How can a small protein grip a surface that mixes greasy side chains, an open strand edge and scattered charges? Each calls for different chemistry, and one fold must supply them all. The target here is an HK97 gp10 family phage protein from Brevibacillus laterosporus.

Target sequence: MKKFKSLHELNSYLASQISSSLMNVGEETKKTMQDRIDKDVYESYTPTIDKRTGKLKNDIEISLSHNTVSISPTRSENEKYIPRIIETGEGYDWINSRIYKTKQKRPFVQNTKEEIVDKKLHIKTLKSSLKQKKIIVE

Starting binder, 77 residues: MSERERRRRARRALLEPRVVVVDPDRIEIRLPLPIWVRLRDPEQREQYRRLLREARRRGINPNPEDIRVIPDEDEEE

Every structure and binding outcome below is a computed prediction, not a measurement. Each round modifies the baseline, the best design so far. Spelled-out residue names belong to the binder, and three-letter names to the target.

Round 1 changes arginine 50 to methionine, at a helix position with no lasting target contact. Is predicted binding improved or set back?

Result: Neither; it performs on par. Methionine finds no steady partner either, so the baseline stays.

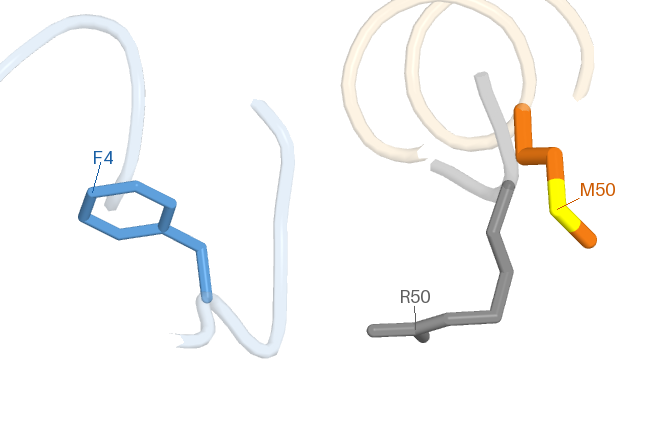
Arginine 50 to methionine near Phe4, with the old side chain gray, the new one orange and the target blue. These views use one predicted model apiece and draw its polar contacts as dashes; the text goes by what most predictions agree on, which may be fewer bonds.

Round 2 changes isoleucine 27 to glutamate. This strand residue packs against Thr29, Met33, Val109, Thr112 and Lys113, and pairs its backbone with Ile71. Is the predicted effect affinity-enhancing, affinity-reducing or neutral?

Result: Strongly affinity-reducing. The pose shifts, and glutamate forms a salt bridge with Arg84 close to the like-charged Glu87. The largely nonpolar pocket probably cannot accommodate a charge.

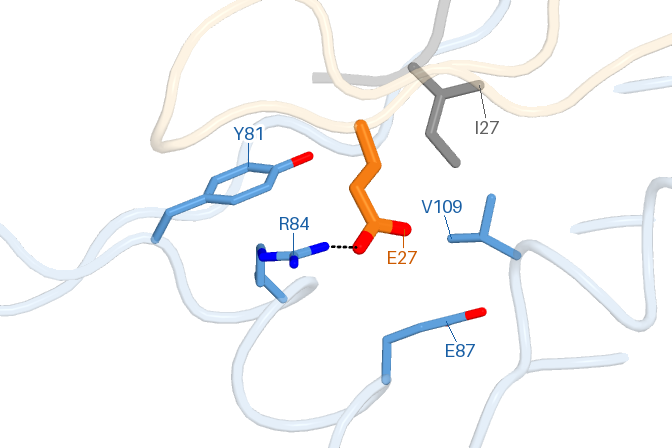
Isoleucine 27 to glutamate with Tyr81, Arg84, Glu87 and Val109, the old binder overlaid on the new pose.

Round 3 changes aspartate 66 to glutamate, in a loop position without a steady partner. If only predicted gains in binding are worth keeping, does it qualify?

Result: It doesn't; predicted binding is flat. The longer side chain hydrogen-bonds to His66, apparently to little benefit.

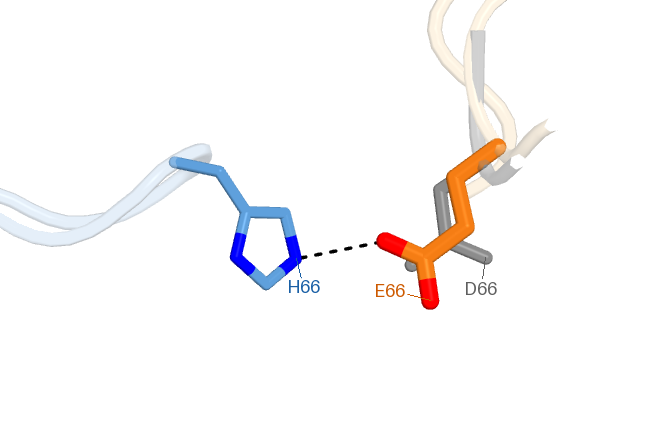
Aspartate 66 to glutamate beside His66.

Round 4 changes valine 19 to threonine, isoleucine 27 to tyrosine and glutamate 65 to lysine. The valine touches Lys113, Val117 and His122, the isoleucine fills its pocket, and the glutamate is unengaged. Is this a predicted improvement or regression?

Result: A regression. In a shifted pose, threonine hydrogen-bonds to Gln110, tyrosine lies against Arg84, Glu87 and Val109, and lysine stays free. The ring may be too bulky for the pocket, though no substitution is isolated.

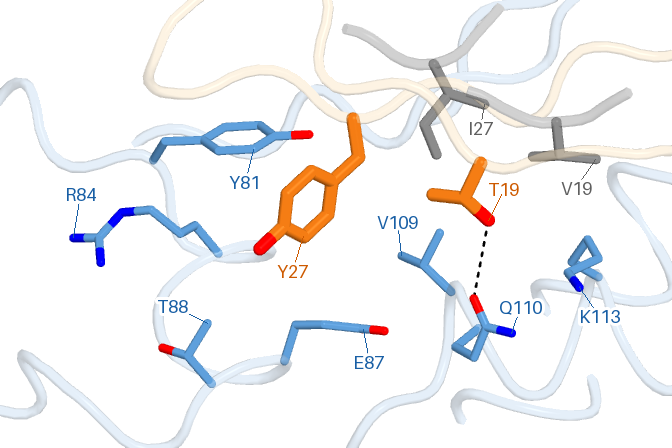
Isoleucine 27 to tyrosine and valine 19 to threonine near Arg84, Glu87, Val109 and Gln110, the old binder overlaid on the new pose.

Round 5 changes leucine 33 to methionine, where a loop rests on Asn67. Does predicted affinity rise, fall or hold?

Result: It holds. Methionine keeps that contact, suggesting either nonpolar side chain will serve.

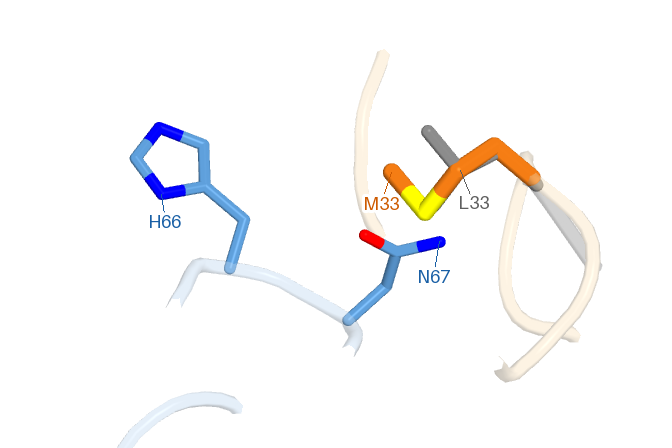
Leucine 33 to methionine beside His66 and Asn67.

Round 6 changes isoleucine 35 to valine. The isoleucine touches Ile18 and Asn67 from a strand. Does this earn a place by improving predicted binding?

Result: No; the prediction is level. Valine retains Ile18 and loses Asn67, a contact that seems dispensable.

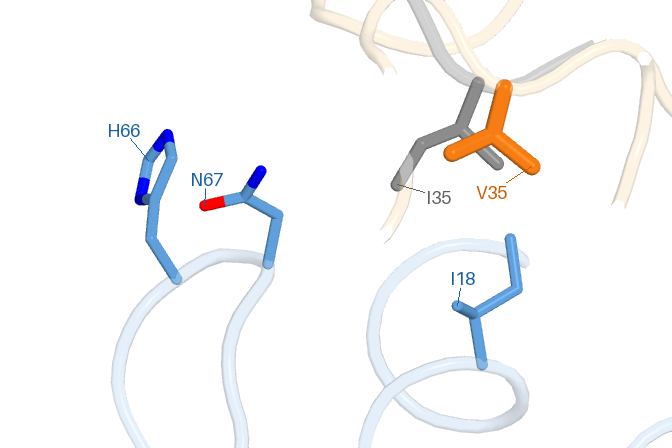
Isoleucine 35 to valine near Ile18, His66 and Asn67.

Round 7 changes leucine 31 to valine. This loop residue packs against Leu22 and Asn67, and its backbone hydrogen-bonds to the latter. Is predicted binding better or worse?

Result: About the same. The packing goes but the backbone bonds survive, so they may matter more here.

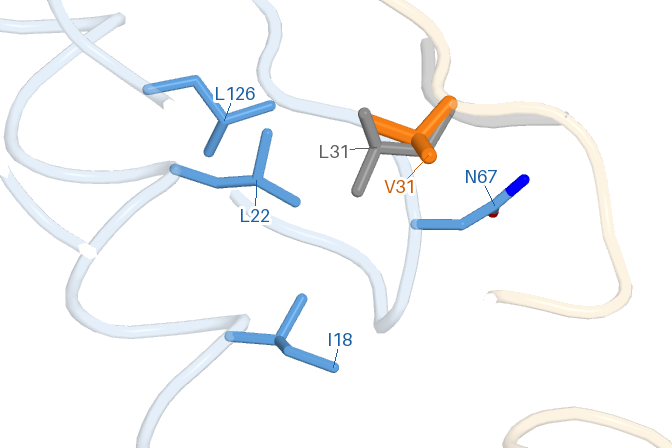
Leucine 31 to valine among Ile18, Leu22, Asn67 and Leu126.

Round 8 changes aspartate 23 to isoleucine, isoleucine 29 to lysine and valine 69 to alanine. The aspartate's backbone bonds to Arg84, and the valine grazes Leu14. Isoleucine 29 packs against Val25 and His122 while pairing with Val69. How would you classify the predicted effect on affinity?

Result: Strongly affinity-reducing, with no reliable pose from which to read contacts. Burying lysine's charge is a plausible cause, but the other substitutions may contribute.

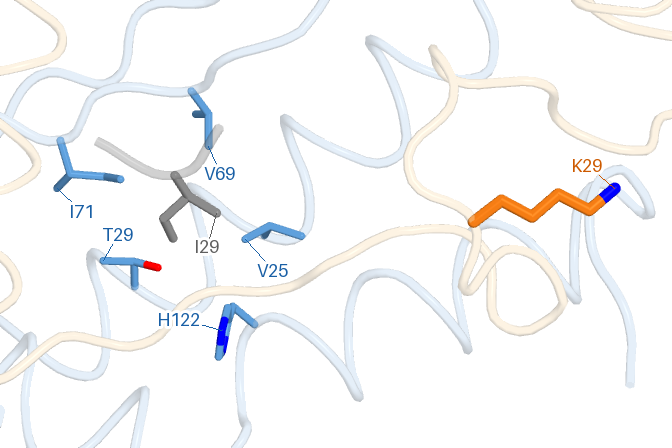
Isoleucine 29 to lysine near Val25, Val69 and His122, the variant overlaid on the earlier pose.

Round 9 changes glutamate 65 to methionine, at a loop position with no steady contact. Does it qualify as a predicted gain?

Result: It doesn't; computed binding is flat. Methionine reaches Asn11 and Ser12, polar residues that probably offer it little.

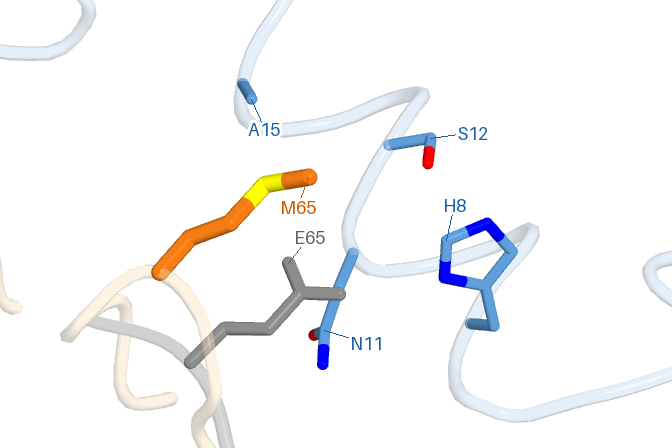
Glutamate 65 to methionine near His8, Asn11, Ser12 and Ala15.

Round 10 changes arginine 30 to glutamate, on the strand where it touches Thr68. Is this a predicted improvement or regression?

Result: An improvement, and the new baseline. Glutamate still touches Thr68, so its own contacts do not explain the gain. Elsewhere, aspartate 23 forms a salt bridge with Arg84 and leucine 31 reaches Leu126. Reversing the charge may help the strand settle.

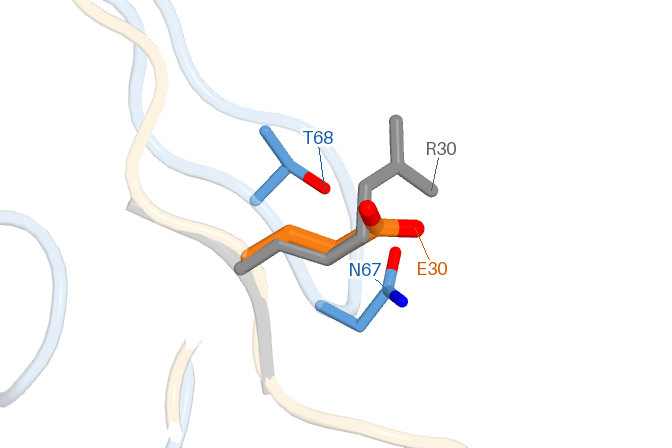
Arginine 30 to glutamate beside Asn67 and Thr68.

Round 11 changes proline 17 to phenylalanine, glutamate 65 to leucine and aspartate 72 to glutamate, all in loops. Only the proline has steady partners, His122 and Ile123. Is the predicted effect affinity-enhancing, affinity-reducing or neutral?

Result: Affinity-reducing. Phenylalanine adds Leu22 and Leu126, leucine meets Asn11 and His66, and position 72 stays free. However, leucine 31 loses Leu22 and the Arg84 salt bridge disappears. The ring may crowd its neighbors, but its effect is not isolated.

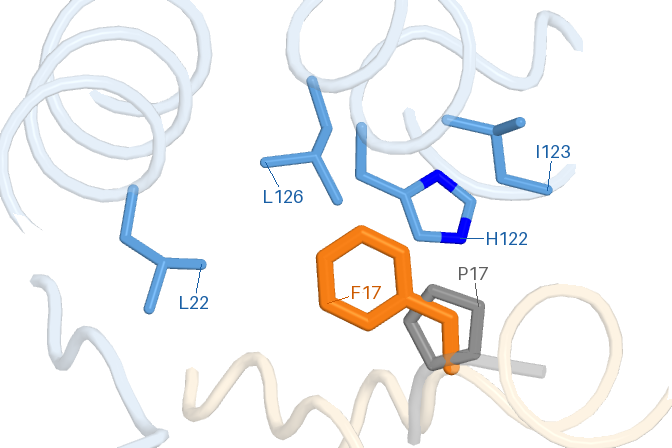
Proline 17 to phenylalanine among Leu22, His122, Ile123 and Leu126.

Round 12 changes isoleucine 27 to proline, at the pocket beside Met33 and the backbone pairing with Ile71. Does predicted binding rise enough to keep it?

Result: No; it falls sharply. Proline touches Tyr81, Arg84 and Val109, and the Ile71 pairing is gone. Lacking a backbone NH and isoleucine's reach, it likely fails as both strand partner and pocket filler.

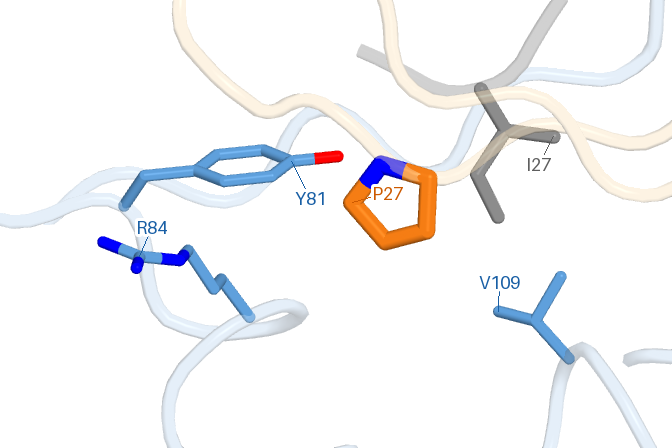
Isoleucine 27 to proline with Tyr81, Arg84 and Val109, the old binder overlaid on the new pose.

Round 13 changes glutamine 47 to leucine. From its helix, glutamine touches Lys3 and hydrogen-bonds to the backbone of Lys2 and Phe4. Is predicted binding improved or set back?

Result: Set back. Leucine packs against Phe4 but cannot make those bonds. Although glutamine 44 picks up Lys2, this stretch of backbone seems to want a polar partner at binder position 47.

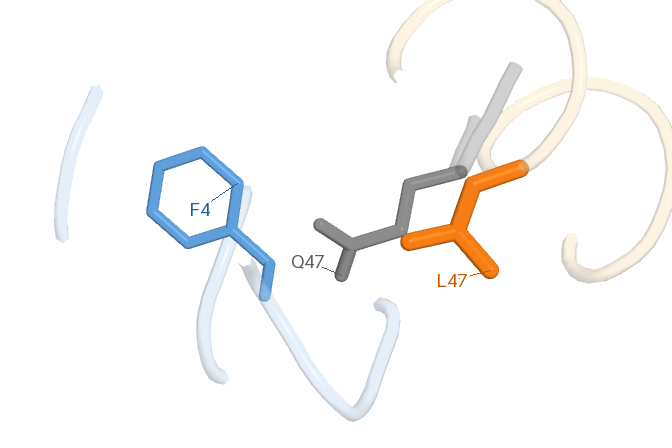
Glutamine 47 to leucine beside Phe4, the old binder overlaid on the new pose.

Round 14 changes valine 37 to alanine, where a strand packs against Ile135. Does predicted affinity rise, fall or hold?

Result: It falls. Alanine makes no steady contact, probably being too short to cover this greasy patch.

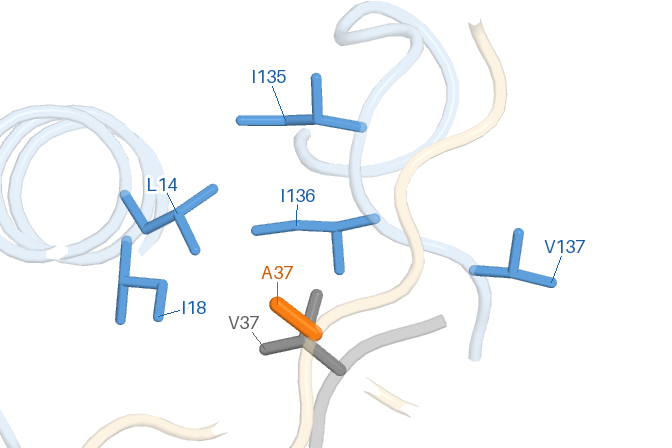
Valine 37 to alanine near Leu14, Ile18 and Ile135.

Round 15 changes aspartate 25 to proline, glutamine 44 to leucine and isoleucine 67 to valine. The aspartate now touches Glu87 and Val109, the glutamine Met1, and the isoleucine Leu14, Ala15 and Ile18. Does the set qualify as a predicted gain?

Result: It qualifies; predicted binding goes up, and all three enter the baseline. Proline adds Tyr81, Pro83 and Arg84, leucine packs against Phe4 and Leu10, and valine keeps isoleucine's partners. Removing a negative charge beside Glu87 and adding nonpolar packing could both help, but the credit cannot be divided.

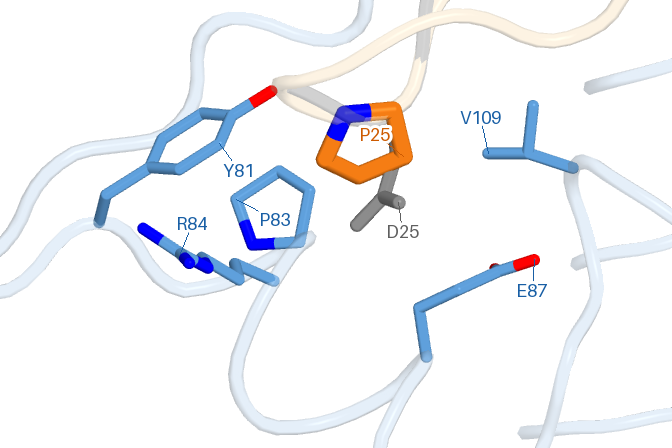
Aspartate 25 to proline among Tyr81, Pro83, Arg84, Glu87 and Val109.

Round 16 changes isoleucine 27 to proline on this new baseline, where the isoleucine retains its pocket and Ile71 pairing. Is this a predicted improvement or regression?

Result: A large regression. The pose shifts, the new proline lies against Tyr81, Pro83, Arg84, Glu87 and Val109, and proline 17 loses His122 and Ile123. The patch that accepts proline 25 apparently cannot replace the pocket and pairing.

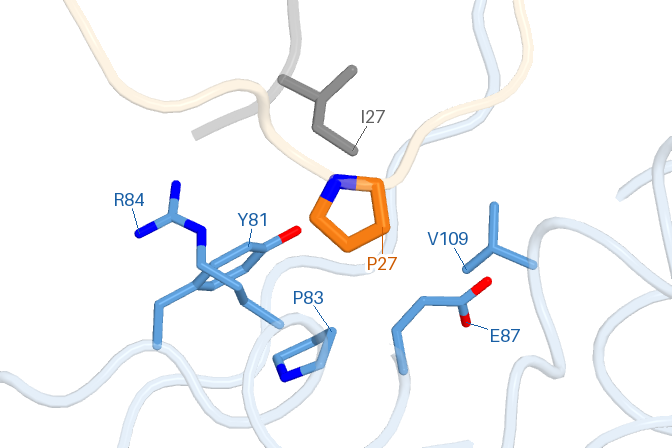
Isoleucine 27 to proline with Tyr81, Pro83, Arg84, Glu87 and Val109, the old binder overlaid on the new pose.

Round 17 changes arginine 26 to lysine, leucine 44 to glycine and aspartate 66 to methionine. These touch, respectively, Ser72, Phe4 with Leu10, and His66. How would you classify the predicted effect on affinity?

Result: Neutral. Lysine keeps Ser72, glycine only brushes Met1, and methionine adds Ala15 and Ile18. Either leucine 44 matters little or the new packing offsets its loss.

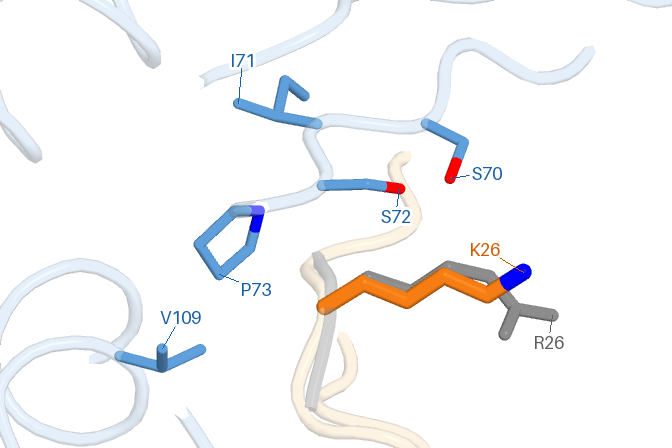
Arginine 26 to lysine near Ser70, Ile71, Ser72 and Pro73.

Round 18 changes tryptophan 36 to phenylalanine, at a strand position that grazes Ile136 and Val137. Does it earn a place by improving predicted binding?

Result: No; the prediction is level. Phenylalanine is equally peripheral, so ring size seems unimportant.

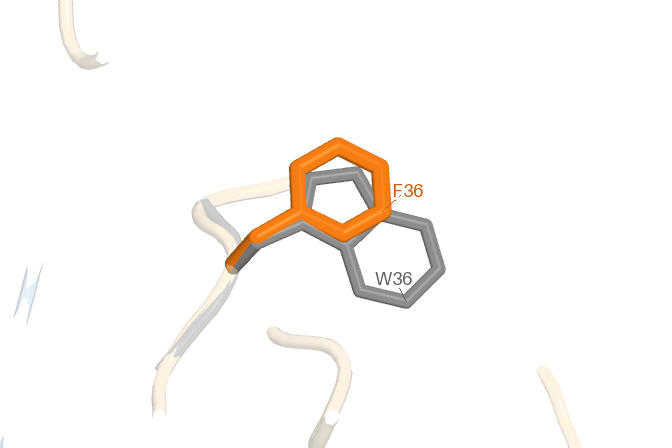
Tryptophan 36 to phenylalanine, with no target residue close enough to draw.

The best design comes from round 15 and carries arginine 30 to glutamate, aspartate 25 to proline, glutamine 44 to leucine and isoleucine 67 to valine. It is predicted to bind far better than the starting binder, with a confidently modelled interface.

Final sequence: MSERERRRRARRALLEPRVVVVDPPRIEIELPLPIWVRLRDPELREQYRRLLREARRRGINPNPEDVRVIPDEDEEE

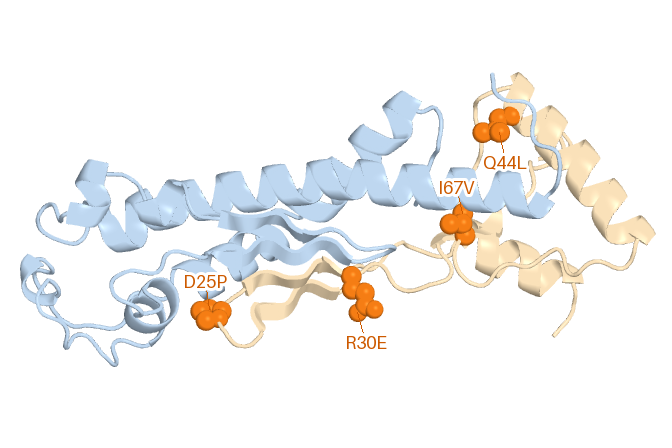
The final complex, target pale blue and binder pale orange, with side chains that differ from the start as orange spheres.

The predictions favor a binder strand paired with Ile71 and Val69 and continuing to Asn67. Isoleucine 27 is its clearest anchor, filling the pocket by Met33 and Val109, and isoleucine 29 probably supports it. Beyond the strand, they favor a nonpolar side chain larger than alanine at position 37, against Ile135, and a hydrogen-bonding one at 47, against the backbone of Lys2 and Phe4. Glutamate is preferred to arginine at 30, while proline 25, leucine 44 and valine 67 are supported only as a set.

The predictions argue against glutamate or proline at 27 and, less certainly, against tyrosine there, lysine at 29 and phenylalanine at 17. Binder positions 31, 33, 35, 36, 50, 65 and 66 tolerate the single substitutions tried, but extra contacts at the rim bring no predicted gain on their own.